How can a binder grip a surface made mostly of charged and polar side chains, which are already well served by water? That is the problem posed by this largely helical site on a histidine phosphatase from Alphaproteobacteria. The binder is a nanobody of 121 residues.

Target sequence: MDRLILLRHGKAEADSDSGEDFDRRLAPRGIRESAEMAAQLADMGFRPDVALVSPAARTRGTWESAGPAFPGAETRLDDQLYHADSGTIRRAAQAAGQSCATVMVVGHNPGLQELTIQLLIEGSAPASLVARAQRHFPPAAAAVFLFDSNGRPHFDGLFFPER

Starting nanobody: QVQLVESGGALVQPGGSLRLSCAASGFISSINVMRWYRQAPGKEREWVAGIFSYGGFTSYEDSVEGRFTISRDDARNTVYLQMNSLKPEDTAVYYCAAVQWLGGVSTLFYWGQGTQVTVSS

A model of the two together, with the target as the first chain:
């Protein structure tokens, strides 16, 4: 795996018709911001070969909104990613990255925010950047990391929807 | 090893307030984040709030943001969850968790035993 893109699902509705968290769909804002974030990532050349997507309605909806920007990407729904911790997310990405260069994960906090922070710390990022990621990782936020030949992560971008 | 003991769970009326405590002991210097989780009957355990050991930044699940506040007292090695404007849907067993990042893909969780919060008339 050469590059990892971490994408938090877009803003979701507070409720679902079933009453289950798993079924909460994207709000209109979440649809728009997911598409805009994907366009921004694509313009910068951050394009996945494979997207590992949590099967929740909001993460699937995020990828549905993002997908037009990434027409060559393979989609994989991965049940392990629903509310996964940072270690589970990283293991899933590393496994997928054995067969492709660029992996995207569409998932949830706290696991995504915490993986972002862990990778920044492992890569010796400035304390100000670590603090920025600790302070704010909103819906539709994206973080990008490059991995060197020793598997050490290097920060490559942190993107927030409109401020 | 890290040991966590929650306290402060009670029966409260809707709109009420409650403060939970989580006392931590053992090798706590290696803990990266302290979190509160909750589990309602028949539901999966869900994350509620977290506080980072470095910098003290806090994060919240959307349904509790603005109503709940996580804080800590480093002198007492205690984390608090202040719960305001309580709703019947906040009824759950509340768990404290300590999270240690071991590097690579390894993460270690320590769990408390839980404290019951019931919000009803």
């Amino acid at each position: 795996m050469d590059r990892l893109i971490l994408l938090r699902h877009g803003k979701a509705e507070a409720d679902s018709d079933s009453g289950e968290d798993f079924d909460r769909r994207l709000a209109p804002r979440g649809i728009r911001e997911s598409a805009e974030m994907a366009a921004q990532l694509a313009d910068m050349g951050f394009r996945p070969d494979v997207a590992l997507v949590s099967p929740a309605a909001r993460t699937r909806g995020t990828w549905e909104s993002a997908g037009p920007a990434f027409p060559g990407a393979e989609t994989r729904l991965d049940d392990q990613l629903y509310h996964a911790d940072s270690g589970t997310i990283r293991r899933a990405a590393q496994a997928a990255g054995q067969s492709c260069a660029t992996v995207m994960v569409v998932g949830h906090n706290p696991g995504l925010q915490e993986l972002t922070i862990q990778l920044l710390i492992e890569g010796s990022a400035p304390a100000s950047l670590v603090a920025r990621a600790q302070r704010h990782f909103p819906p539709a936020a994206a973080a990008v990391f490059l991995f060197d030949s020793n598997g050490r992560p290097h920060f490559d971008g942190l993107f927030f929807p409109e401020r | 090893q890290v040991q966590l003991v929650e306290s402060g769970g009670a029966l409260v009326q809707p709109g009420g307030s409650l403060r939970l405590s989580c006392a931590a002991s053992g090798f706590i210097s290696s803990i990266n984040v302290m979190r509160w989780y909750r589990q309602a009957p028949g539901k999966e355990r869900e994350w509620v709030a977290g506080i980072f050991s470095y910098g003290g930044f806090t994060s919240y699940e959307d349904s509790v943001e603005g109503r709940f506040t996580i804080s800590r007292d480093d002198a007492r090695n205690t984390v608090y969850l202040q719960m305001n404007s309580l709703k019947p849907e906040d009824t759950a067993v509340y768990y404290c968790a300590a999270v240690q990042w071991l590097g690579g893909v390894s993460t270690l969780f320590y769990w408390g035993q839980g404290t019951q919060v019931t919000v009803s008339s």

All structures and effects described here come from computational assessment of the interface, not from experiment. Residues are numbered sequentially along each chain, without an antibody numbering scheme. Each round mutates the parent, meaning the best nanobody so far.

What does W101K do in CDR3, where the tryptophan rests against the target's E114, I117 and Q118? The variant is expected to be a weaker binder, and it cannot be placed reliably on the target. Lysine could in principle pair with E114, but its thin chain probably cannot replace a broad ring over I117.

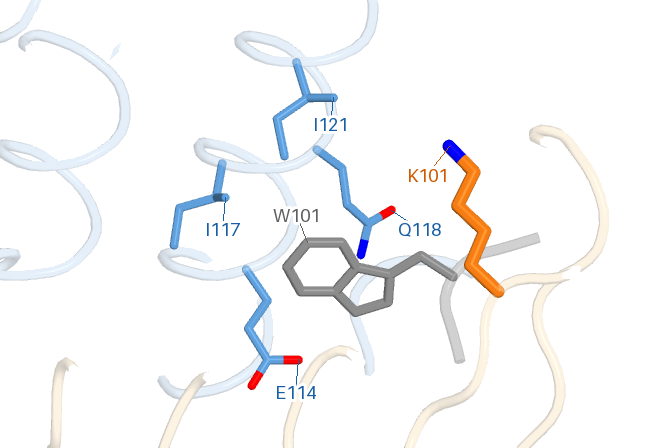
W101K is laid onto the parent's pose near E114, I117, Q118 and I121, with the old side chain gray, the new one orange and target residues blue. In every panel, a dashed line is a polar contact in that particular model; some don't hold up in repeat predictions, and the text doesn't count them.

How does V105Q fare, given that this CDR3 valine lies against the target's R90 and R91 and makes a backbone hydrogen bond to R91? A weaker binder is expected. No dependable pose emerges, but the longer, more flexible glutamine may fit less neatly against the arginine stems.

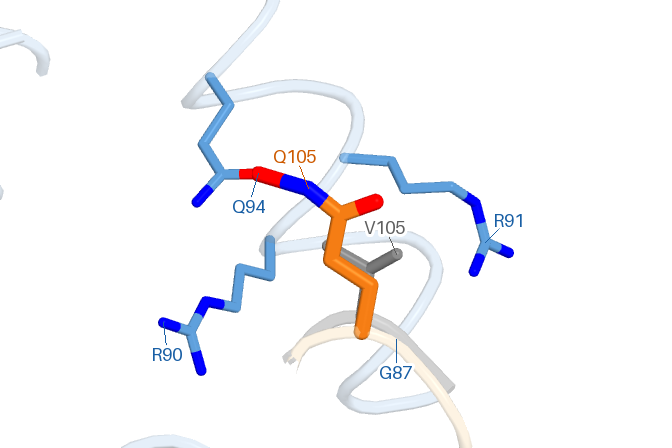
V105Q is shown with target residues G87, R90, R91 and Q94.

What about F52L/G103F, when F52 in CDR2 contacts the target's E114, I117 and Q134, and G103 in CDR3 only grazes its E122? This pair is expected to give a weaker binder, with its placement unresolved. Either the lost ring or the added bulk in CDR3 could be responsible.

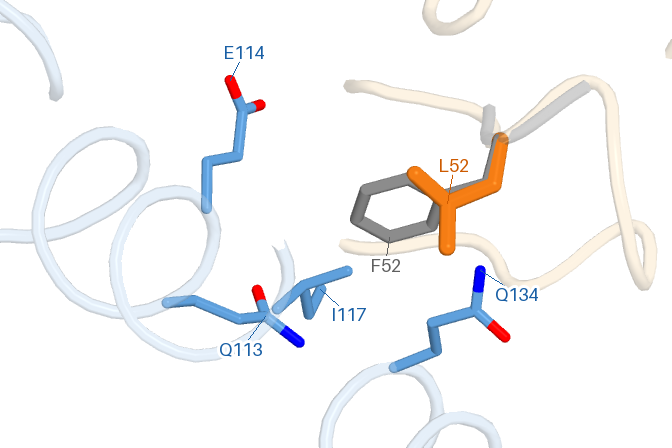
F52L is overlaid on the parent's pose beside target residues Q113, E114, I117 and Q134.

What follows from F57Y, which adds a hydroxyl to a CDR2 ring lying against the target's A131, Q134 and R135? The variant is expected to be a stronger binder and becomes the parent. Y57 keeps that packing and adds a hydrogen bond to R135, a plausible source of the gain.

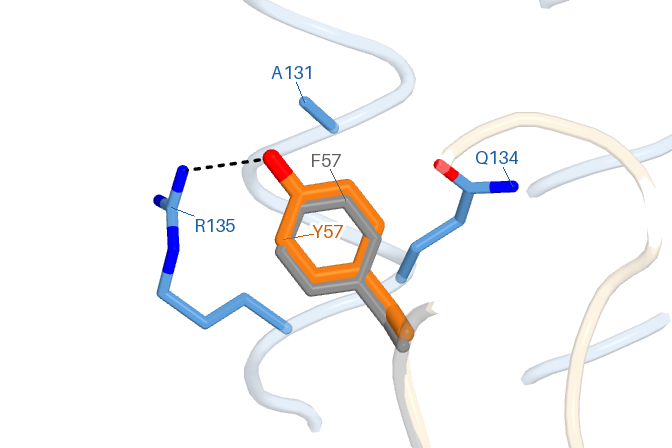
F57Y appears with target residues A131, Q134 and R135.

How does F52M/S59E compare, with the parent's F52 nestled against target residues Q113, E114, I117 and Q134, and its S59 brushing Q113? The expectation is a much weaker binder, for which no trustworthy pose is found. Methionine may be too flexible to stand in for a flat ring, though the new charge could also contribute.

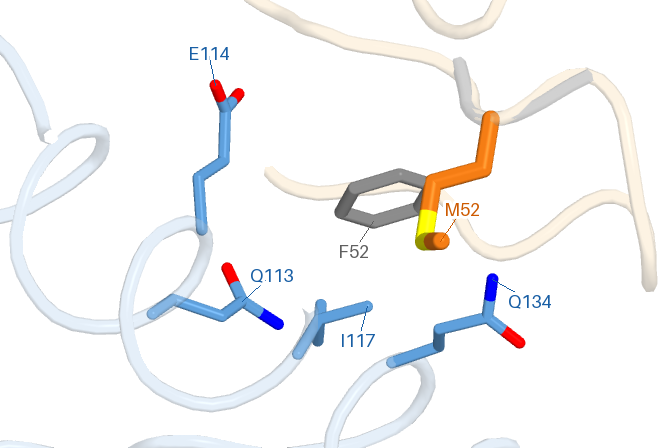
F52M is laid onto the parent's pose among target residues Q113, E114, I117 and Q134.

What happens with Y54F/V105N, where Y54 in CDR2 has a backbone hydrogen bond to the target's Q134, and V105 leans on its R90 and R91? The variant is expected to bind about as well as the parent, which stays. Both positions keep their backbone bonds, while N105 gives up packing against R90 and gains a hydrogen bond to the target's Q94. Those changes may offset each other.

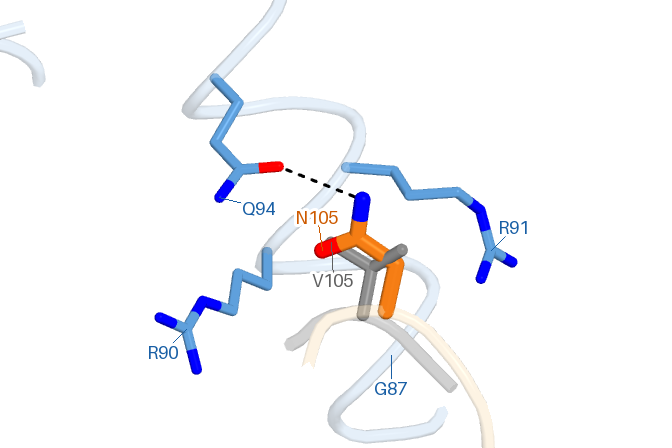
V105N is drawn with target residues G87, R90, R91 and Q94.

What is the effect of Y57S, replacing the tyrosine that covers the target's A131, Q134 and R135 and hydrogen-bonds to R135? The result is expected to be a far weaker binder. Its position on the target is uncertain, but serine's hydroxyl probably offers little without the ring's reach and packing surface.

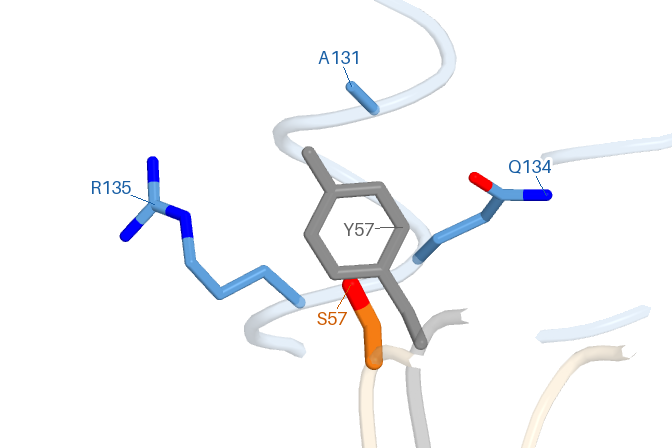
Y57S is shown beside target residues A131, Q134 and R135.

Where does V105T/T107V lead, with V105 against the target's R90 and R91, and T107 just touching its S86 and G87? It is expected to make a stronger binder, and both mutations are carried forward. T105, branched like valine, keeps the packing and the backbone bond to R91. V107 lightly touches the target's S86, G87 and Q118, while Y57 loses its hydrogen bond to R135. These contacts do not explain the gain, and neither mutation can be credited alone.

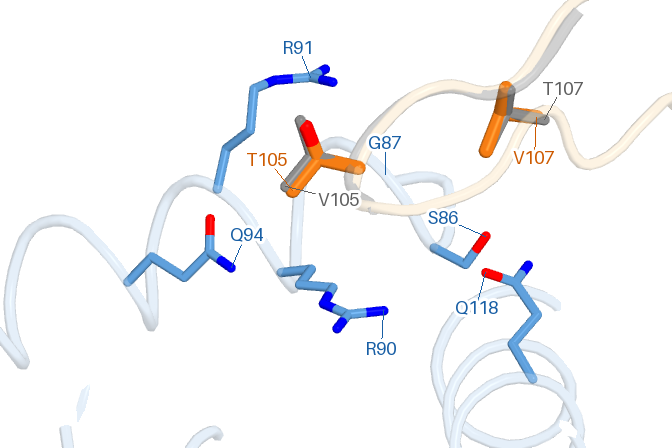
V105T/T107V appears with target residues S86, G87, R90, R91, Q94 and Q118.

What comes of R35K/F109H, when R35 in CDR1 rests on the target's P110 and forms a salt bridge with its E114, and F109 in CDR3 lies against its D85? A much weaker binder is expected, with no reliable arrangement on the target. Lysine keeps the charge but may miss arginine's forked hydrogen-bonding geometry, and histidine may pack less well than phenylalanine.

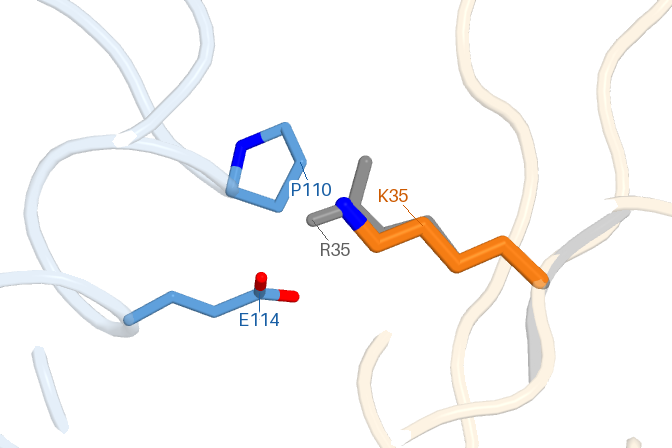
R35K is overlaid on the parent's pose next to target residues P110 and E114.

What does V33N change, at a CDR1 valine that only skims the target's E114? The variant is expected to be a far weaker binder and has no settled pose. So light a contact does not explain the loss; perhaps valine helps hold the binding loops in shape.

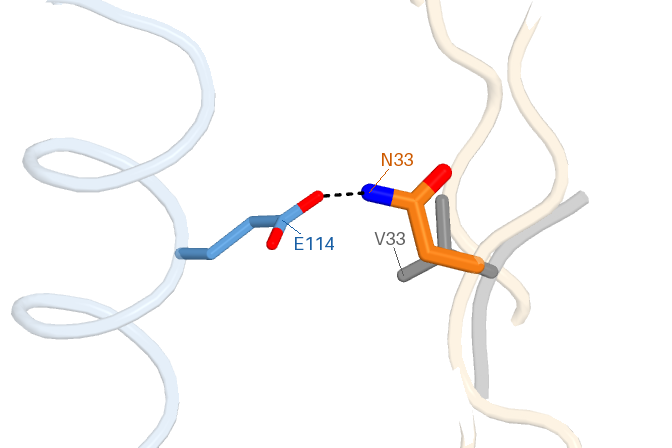
V33N is shown with target residue E114.

How does F52Q/Y57I fare, with F52 set against the target's E114, I117 and Q134, and Y57 against its A131, Q134 and R135? This combination is expected to bind much more weakly. The new contacts cannot be assigned, but removing both rings probably strips away much of the packing by CDR2.

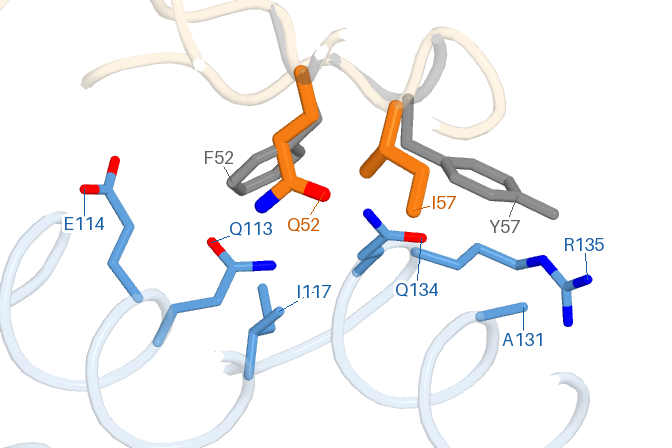
F52Q/Y57I is laid onto the parent's pose with target residues Q113, E114, I117, A131, Q134 and R135.

And Y57V on its own, at the tyrosine spanning the target's A131, Q134 and R135? Here too a far weaker binder is expected, without a credible pose. Since polar serine and nonpolar valine both fall short, the ring's size and flatness seem to be what count.

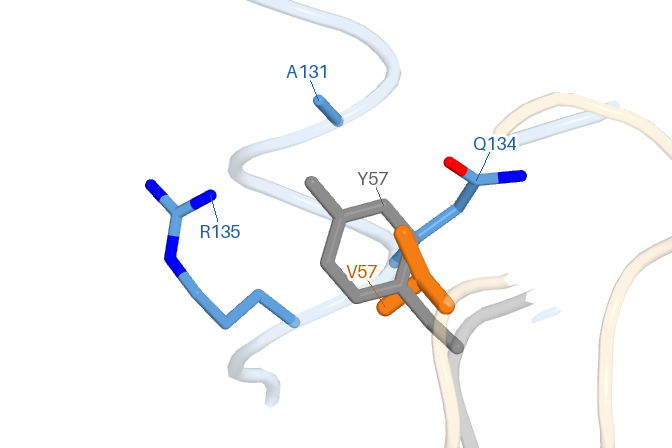
Y57V is drawn beside target residues A131, Q134 and R135.

What results from G104H, at a CDR3 glycine whose backbone hydrogen-bonds to the target's R90? The variant is expected to be a weaker binder. H104 loses that bond and instead packs against and hydrogen-bonds to the target's E122. Elsewhere, W101 gains a hydrogen bond to the target's E114, and V107 settles against its D85. The R90 bond, or a loop shape that glycine permits, may be worth more than these additions.

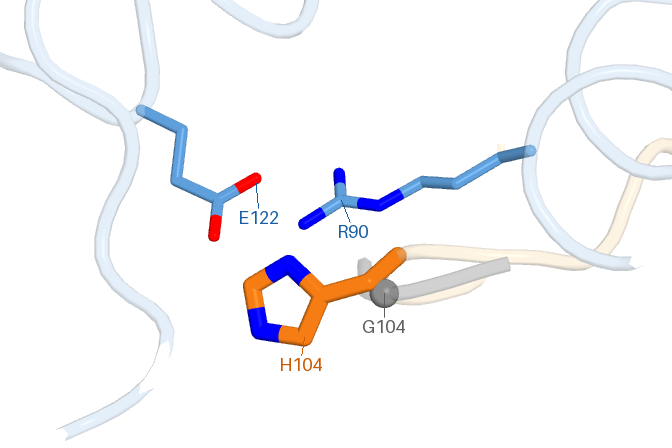
G104H appears with target residues R90 and E122.

What about R35L/W101S, where R35 touches the target's P110 and pairs with its E114, and W101 covers its E114, I117 and Q118? The expected outcome is a much weaker binder, whose placement is unclear. Losing both the countercharge and the large ring probably leaves the patch around E114 poorly matched.

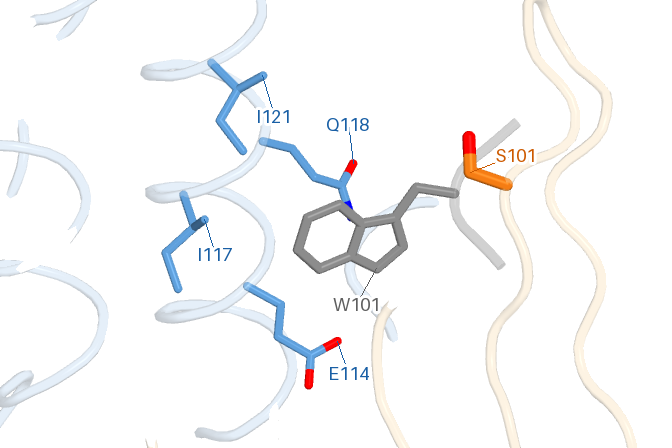
W101S is overlaid on the parent's pose near target residues E114, I117, Q118 and I121.

How does the single mutation F52S play out, where the ring meets the target's E114, I117 and Q134? It is expected to yield a far weaker binder. No convincing pose is available, but serine likely leaves I117 less well covered. Unlike the paired mutations, this one isolates the importance of F52.

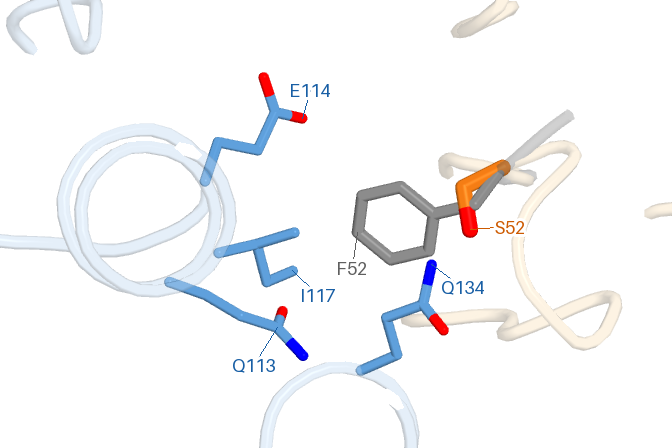
F52S is laid onto the parent's pose beside target residues Q113, E114, I117 and Q134.

What does T105P/L108Y do, when T105 lies along the target's R90 and R91 with a backbone bond to R91, and L108 makes no lasting target contact? A much weaker binder is expected, and its pose is undetermined. Proline lacks a backbone NH and restricts the loop, which could disrupt that bond, although the tyrosine may also disturb CDR3.

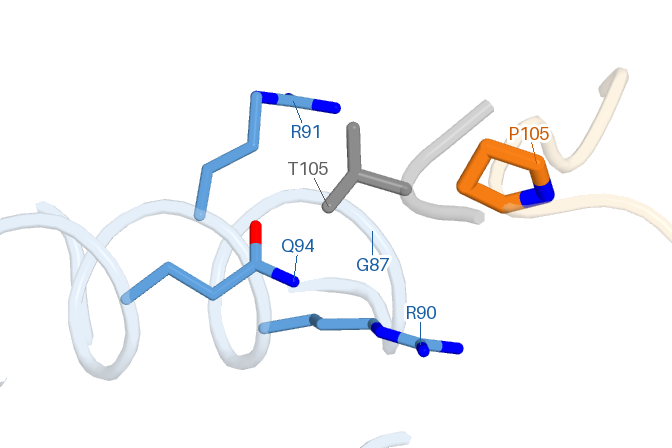
T105P is shown with target residues G87, R90, R91 and Q94.

What happens with Y54T, at a tyrosine that meets the target's Q134 through a backbone hydrogen bond? The variant is expected to be a stronger binder and becomes the parent. T54 also hydrogen-bonds to Q134, now apparently through its side chain. A short hydroxyl-bearing residue may suit this spot better than a ring that did no evident packing.

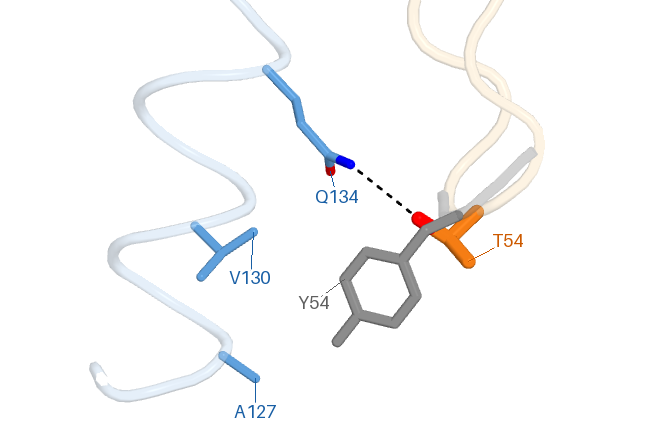
Y54T appears with target residues A127, V130 and Q134.

The best design of the series carries Y54T/F57Y/V105T/T107V. It is expected to be a much stronger binder than the start, and its interface is predicted with moderate confidence.

Final nanobody: QVQLVESGGALVQPGGSLRLSCAASGFISSINVMRWYRQAPGKEREWVAGIFSTGGYTSYEDSVEGRFTISRDDARNTVYLQMNSLKPEDTAVYYCAAVQWLGGTSVLFYWGQGTQVTVSS

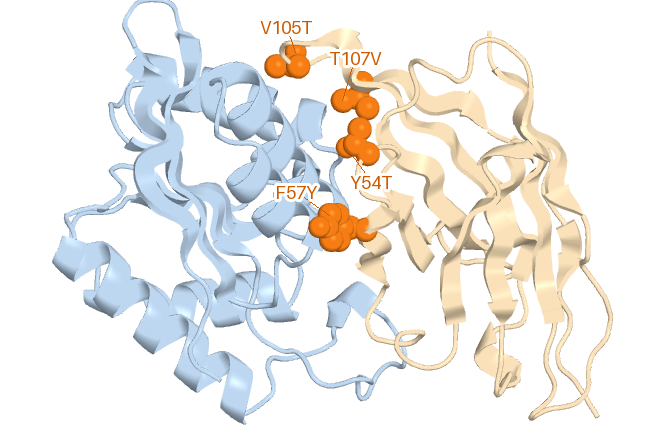
The whole final complex shows the target in pale blue and the binder in pale orange, with the side chains of Y54T/F57Y/V105T/T107V as orange spheres.

For this target, the predictions favor broad aromatic side chains despite the polar surface. The binder's F52 and W101 cover the target's E114 and I117, while Y57 lies over its A131, Q134 and R135, where tyrosine is preferred to phenylalanine. The favored designs also keep R35 paired with the target's E114 and F109 against its D85, though neither is mutated alone. Framework W47 rests on the target's P110, and framework E61 sits near the like charge of its D21; both are untested.

Around the rings, the predictions favor compact binder residues: valine at 33, threonine at 54, and glycine at 104 with threonine at 105 and valine at 107, preserving the backbone bonds to the target's R90 and R91. They argue against replacing the rings at 52, 57 and 101 with small or flexible side chains, and against asparagine at 33, histidine at 104, and glutamine or probably proline at 105.